Researcher: The target is a histidine kinase from Burkholderiaceae, possibly just one domain of it: MTVTRRVPLDDEQECAFWRSGVKEEPSTEPRRILVGHKDSVIGASLSLLLTRKGYLAVHATEIGALRRYLQSWAPHALLLDTRLDAKSHYSFIRDVRADHQCAGLLVLAMSNISPLDSVPALKDAGFDGHVRRPCSVWRVTELIDAHFGRRPSP

The starting design is a 91-residue minibinder: MAKKSKKGSKKMSKSDKKKIKELEELMDKYSDYVERYMHLVLLLIDLPKGGDPSEEAKRLIEPIKRKIKETLIDISRIEKRMKKAYSRMKQ

Structure prediction before any mutation:
């Protein structure tokens, strides 16, 4: 089976996953998702909806808190509002990719269509995929579920 | 660089370029606020309302509704600024 991602390939502008070939073993414990979003109400809502899908989720609204969670909570995935990092040309994500302790981290952008977050720029920075803002929780969970091999939540 | 090669023509001046840049910045802000509005609406639709919603879900509904209202007001203000900026650019 050559299935590595179930994310739309032809609709790269809306949603894409380009970290192909990576296999994630099913886990008996909930995967931990760190949500970085500029808006605290949106971040809290995304985290709650991810929790209802069987994940453990926390959110933060700024880079410093995200760094602390990366060190202390060891998430399996980071879902990042690119507005938190785009002005620095994604310096935070570049740091994450250089950090051996984050080597297994799935990094997904909640991205702006254009011109701030071109797909080539996101790939160059080290994101594994993206969903354009505004993004429904179903779209986000489809990506995350597919990556971690989870069964659809009822 | 000298741009006065023609008398009073409607060629792009430094002032015109600044006005265009200001309008572009307003359009970017408008897009960002519209995106925020739409995202809040999507979340409100997705939050559980029937059955047995958690207390956390119930506590998020009112902040979302409040932020939607605030965002719509901000969008209206940005729209007015864009109309003025566009009108000045055409003069």

Where do they meet?

Modeller: The binder's two helices lie against a target helix bearing Val41, Ile42, Ala44, Ser45, Leu46, Leu48, Leu49 and Arg52. The first binder helix also reaches the target's Arg83 and a loop containing Arg133, Pro134 and Cys135, while the second reaches its Asp39. All the structures and binding outcomes here are computed estimates, and none has been measured.

Researcher: What does the first step, Glu35Arg/Leu40Glu/Lys67Arg, do to the starting design?

Modeller: It is predicted to bind far worse, with no reliable placement on the target. The binder's Glu35 forms salt bridges with target Arg83 and Arg133, Leu40 rests on target Ile42, and Lys67 pairs with target Asp39. Charge repulsion at 35 and a lost hydrophobic contact at 40 are plausible causes.

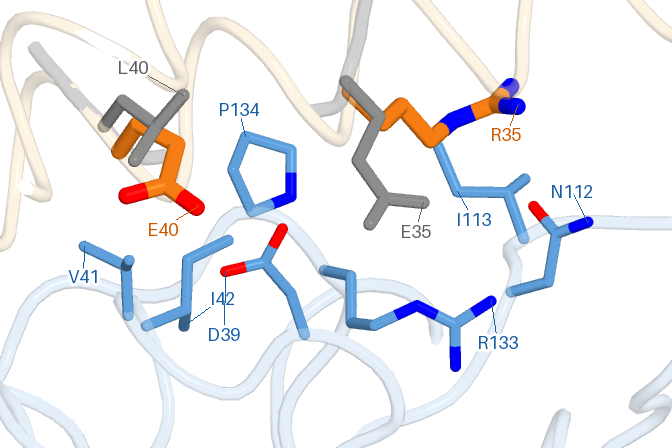
Glu35Arg and Leu40Glu are overlaid on the earlier pose near target Ile42, Arg133 and Pro134, with old side chains gray, new ones orange and target residues blue. Dashes in these pictures mark polar contacts in a single prediction; the text goes by what most predictions agree on, which may be fewer bonds.

Researcher: And His39Met/Asp46Val/Ala57Phe?

Modeller: This is expected to reduce affinity. The binder's His39 hydrogen-bonds to the backbone of target Cys135, whereas methionine loses that bond and lies against target Ile42, Ser45 and Val137. Val46 still touches target Leu49, and Phe57 finds no lasting partner. The binder shifts, and its Glu35 loses target Arg83, so the missing polar anchors may matter.

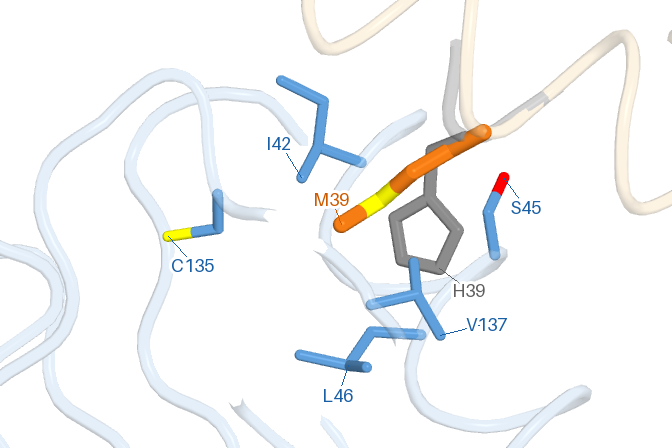
His39Met is shown near target Ile42, Ser45, Cys135 and Val137, with the old binder overlaid on the new pose.

Researcher: What about Glu35Tyr/Ala57Leu/Leu60His?

Modeller: It is predicted to bind worse. Tyrosine stays against target Arg133 and Pro134 but cannot form glutamate's salt bridges. The binder's Leu60 covers target Ala44, Ser45 and Leu48, while histidine retains only Leu48, and Leu57 merely grazes target Arg52. Either loss could contribute.

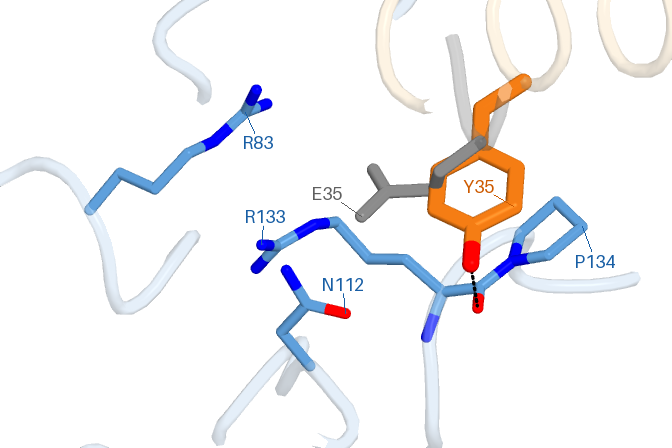
Glu35Tyr is shown beside target Arg83, Arg133 and Pro134.

Researcher: How does Glu35Lys/Leu47Arg/Ile64Val fare?

Modeller: It is predicted to be severely damaging, and no dependable pose emerges. Lysine would put positive charge beside two target arginines. Arg47 replaces a hydrophobic partner of target Leu49, and Val64 shortens a side chain resting on target Val41. All three could hurt.

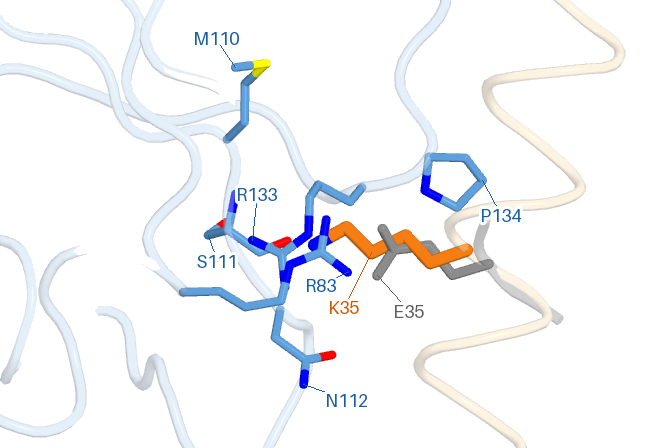
Glu35Lys is overlaid on the earlier pose near target Arg83, Arg133 and Pro134.

Researcher: Next is His39Gln/Leu60Asn/Ile64Tyr.

Modeller: Affinity is expected to fall sharply, and the binder's position is again uncertain. The edits alter its link to target Cys135, put a polar group opposite target Leu48 and add a bulky ring beside target Val41. Their effects cannot be separated here, and the starting design remains the best design so far.

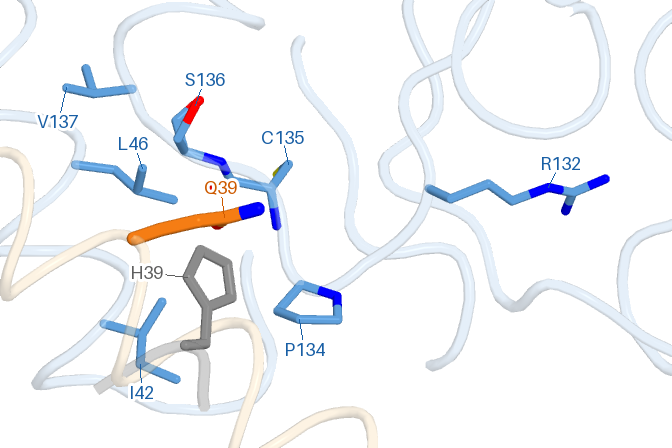
His39Gln is overlaid on the earlier pose near target Ile42, Pro134 and Cys135.

Researcher: What happens with Glu35Asp/Asp46Glu/Glu56Asp?

Modeller: This is predicted to bind better, so all three edits carry forward. Asp35 keeps both salt bridges, and Asp56 still touches target Leu48. The binder's residue 46 leaves target Leu49 to hydrogen-bond with target Ser136 and the backbone of Val137, and its Leu42 also gains Ser136. Glutamate's longer reach may help, though no edit is isolated.

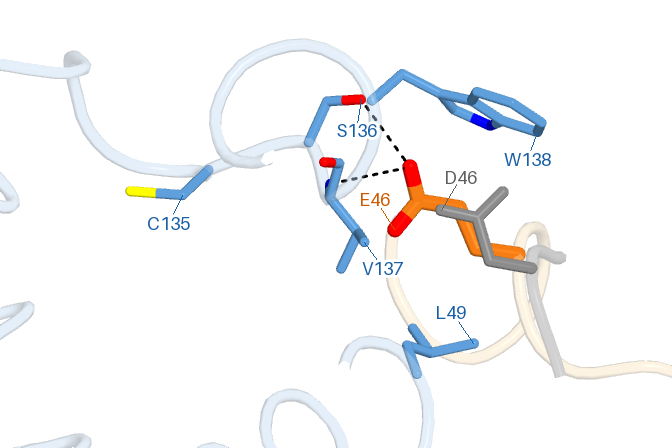
Asp46Glu is shown among target Leu49, Ser136, Val137 and Trp138.

Researcher: From that design, what does Asp35Tyr do alone?

Modeller: It is predicted to bind far worse. The ring lies against target Asn112 and Pro134, but the salt bridges to Arg83 and Arg133 vanish. The binder's His39 also loses packing against target Cys135, and its Glu46 loses the bond to target Ser136. This single edit suggests that aromatic contact cannot replace negative charge here.

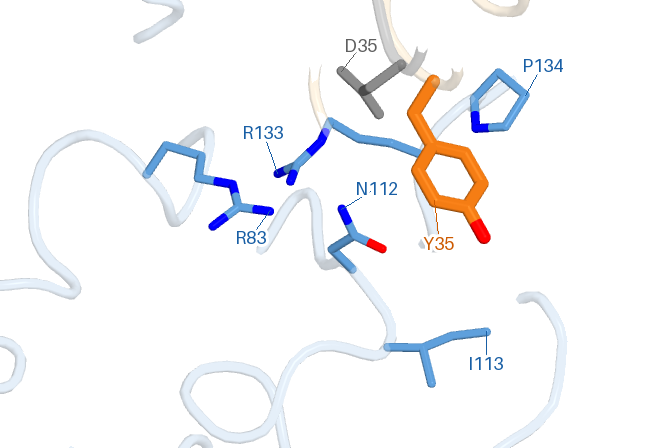
Asp35Tyr is shown near target Arg83, Asn112, Arg133 and Pro134.

Researcher: And Leu42Ile?

Modeller: It is predicted to be tolerated, with essentially no change, and leucine stays. Both similarly sized side chains contact target Pro134 and Ser136. The bond from binder Glu46 to target Ser136 disappears, which suggests that this bond alone is not decisive.

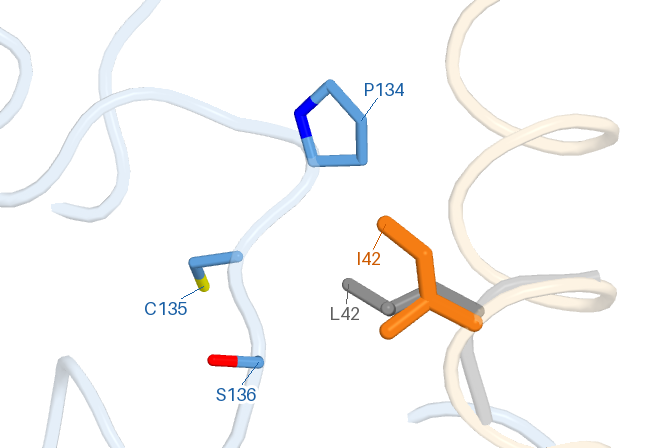
Leu42Ile is shown beside target Pro134, Cys135 and Ser136.

Researcher: What comes of Arg36Lys/Leu40Phe/Leu60Met?

Modeller: A large loss of affinity is expected, with no trustworthy pose. The binder's Arg36 only brushes the target, but Leu40 and Leu60 both sit against the target helix. Their replacements remain hydrophobic, so shape may be the problem, though there are no new contacts to confirm it.

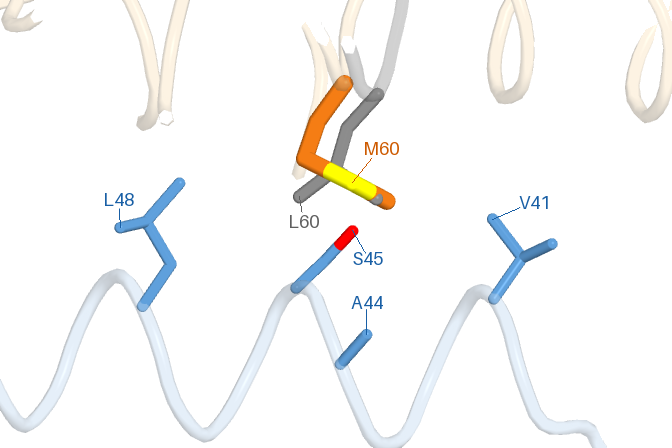
Leu60Met is shown near target Val41, Ala44, Ser45 and Leu48.

Researcher: How about Ala57Asp/Leu60Ser/Lys67Arg?

Modeller: This step is predicted to be highly damaging. Ser60 trades leucine's packing for a hydrogen bond to target Arg52. Arg67 keeps target Val41 but loses the salt bridge to Asp39, and Asp57 has no steady partner. The binder shifts, and its Asp35 loses target Arg133. The new bond seems poor compensation.

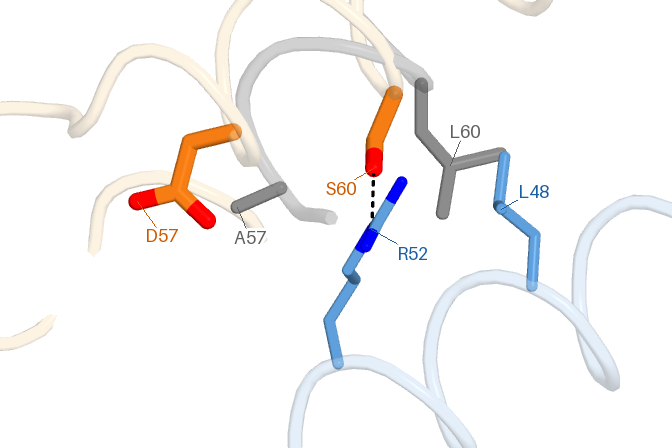
Leu60Ser and Ala57Asp are shown near target Leu48 and Arg52, with the old binder overlaid on the new pose.

Researcher: And Leu26Asn/Asp32Glu/Met38Val?

Modeller: It is predicted to bind worse, although the edited positions keep their partners. Residue 32 still pairs with target Lys38 and Arg83, residue 38 still touches target Pro134, and residue 26 stays out of contact. Elsewhere, binder Leu42 loses target Pro134, Leu43 loses target Leu46, and Glu46 loses its bond to target Ser136. The contacts do not reveal which edit is responsible.

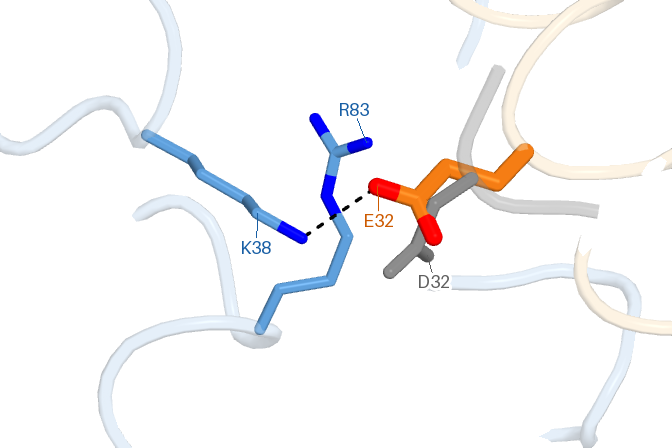
Asp32Glu is shown beside target Lys38 and Arg83.

Researcher: What does Asp35Trp/Pro48Trp/Lys67Trp give?

Modeller: It is expected to reduce affinity greatly, and the binder adopts a different pose. Trp35 touches target Pro134 and Trp67 touches target Val41 and Ala44, but the salt bridges at both positions are gone. Trp48 loses proline's contact with target Arg52. Added bulk apparently cannot stand in for paired charges.

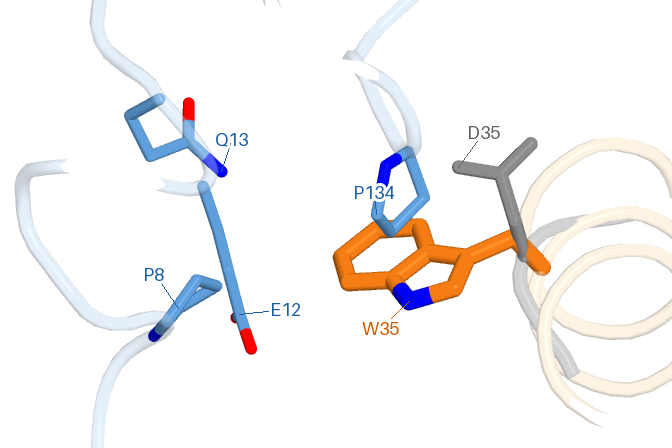
Asp35Trp is shown with target Pro8, Glu12, Gln13 and Pro134, with the old binder overlaid on the new pose.

Researcher: What about His39Gln by itself?

Modeller: It is predicted to be advantageous and joins the best design so far. Glutamine keeps the hydrogen bond to the backbone of target Cys135 and the packing on Ile42 and Pro134, while no longer packing on Cys135. Its flexible amide may suit that bond better. The earlier loss with Gln39 therefore probably came from the accompanying edits, although the background also differed.

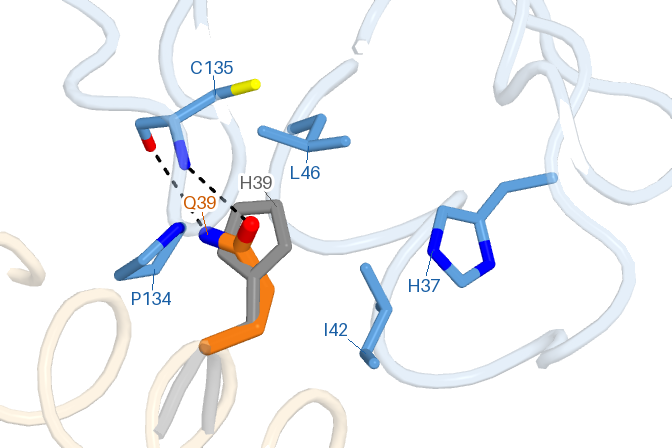
His39Gln is shown among target Ile42, Pro134 and Cys135.

Researcher: The next step is Ala2Ile/Lys4Leu/Ala57Val.

Modeller: This is expected to enhance affinity, and all three edits are kept. Binder residues 2 and 4 have no steady target contact before or after. Val57 grazes target Leu48, as alanine does, and now Arg52 too. Such faint contacts do not explain the gain.

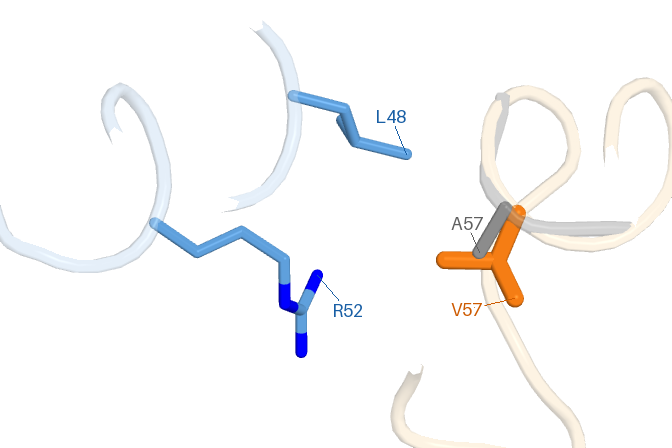
Ala57Val is shown near target Leu48 and Arg52.

Researcher: And Asp35Ser/Gln39Phe/Ile64Met?

Modeller: It is predicted to bind worse. Phe39 spreads across target Ile42, Leu46, Met110 and the Arg133 to Cys135 loop, and Met64 adds target Ser45 to its Val41 contact. However, Phe39 cannot make the backbone hydrogen bond, Ser35 forms no salt bridges, and binder Asp32 loses target Arg83. The extra packing apparently fails to repay these losses.

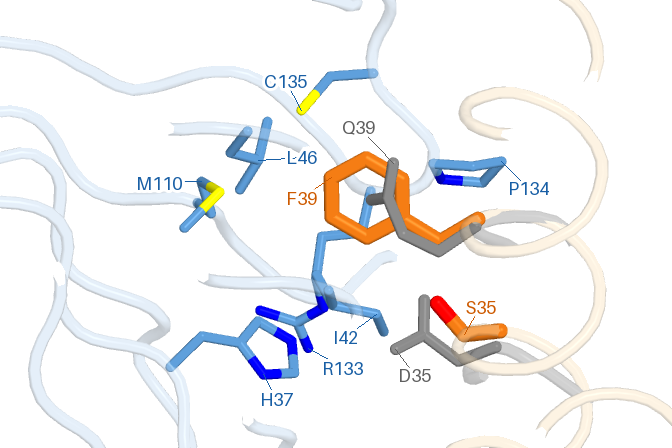
Gln39Phe and Asp35Ser are shown near target Ile42, Met110, Arg133, Pro134 and Cys135.

Researcher: How does Lys10Glu/Ser31Asp/Leu60Gln do?

Modeller: It is predicted to bind much worse despite new hydrogen bonds, from Asp31 to target Ser114 and from Gln60 to target Ser45 and the Val41 backbone. Residue 10 remains out of contact. The pose shifts, residue 60 loses target Ala44, binder Pro48 loses target Arg52, and binder Asp56 loses target Leu48. Leucine may seat the second helix better.

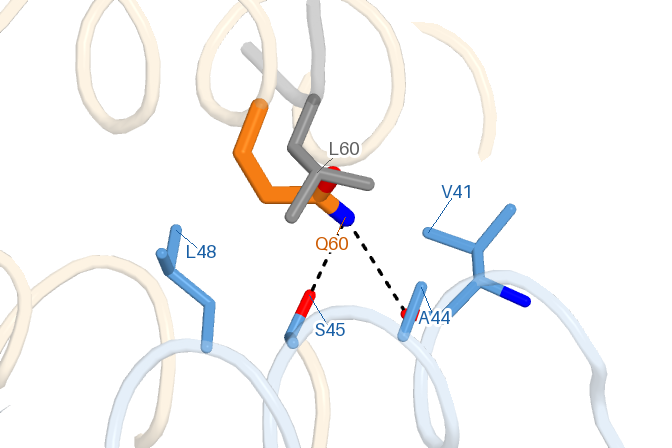
Leu60Gln is shown beside target Val41, Ala44, Ser45 and Leu48.

Researcher: What does Leu43Phe do?

Modeller: It is expected to reduce affinity. Phenylalanine keeps leucine's contacts with target Ile42, Ser45 and Leu46 and adds Leu49. Yet binder Pro63 and Ile64 both lose target Val41, and Pro48 loses target Arg52. The larger ring may wedge the second helix away.

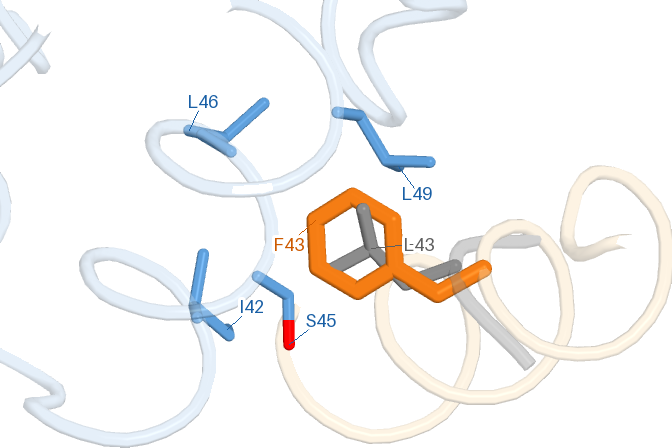
Leu43Phe is shown against target Ile42, Ser45, Leu46 and Leu49.

Researcher: Which design is best overall?

Modeller: The one carrying Ala2Ile/Lys4Leu/Glu35Asp/His39Gln/Asp46Glu/Glu56Asp/Ala57Val. It is predicted to bind far better than the start, with a confidently modelled interface: MIKLSKKGSKKMSKSDKKKIKELEELMDKYSDYVDRYMQLVLLLIELPKGGDPSEDVKRLIEPIKRKIKETLIDISRIEKRMKKAYSRMKQ

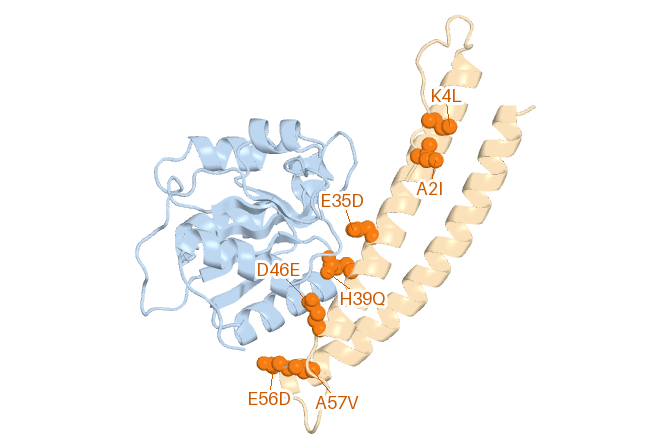
The final complex has the target in pale blue, the binder in pale orange and side chains that differ from the start as orange spheres.

Researcher: So what does this target want from a binder?

Modeller: The predictions favor acidic residues at binder positions 32 and 35, facing target Arg83 and, for 35, Arg133. At 39 they favor glutamine, bonded to the backbone of target Cys135. Glu46 reaching target Ser136 and Val137, and Lys67 paired with target Asp39, belong to the favored design, though neither is tested alone.

Around these polar anchors, they favor closely fitting hydrophobic side chains. The binder's Leu40, Leu43, Leu47, Leu60, Pro63 and Ile64 cover the target helix, while Met38 and either leucine or isoleucine at 42 meet target Pro134. Every variant replacing Leu60 is predicted to bind worse, though always alongside other edits.

The predictions argue against positive or uncharged residues at 35, a bulky ring at 43, and side chains at 39 that give up the backbone bond. They also warn against adding contacts in one place at the cost of salt bridges or helix packing elsewhere.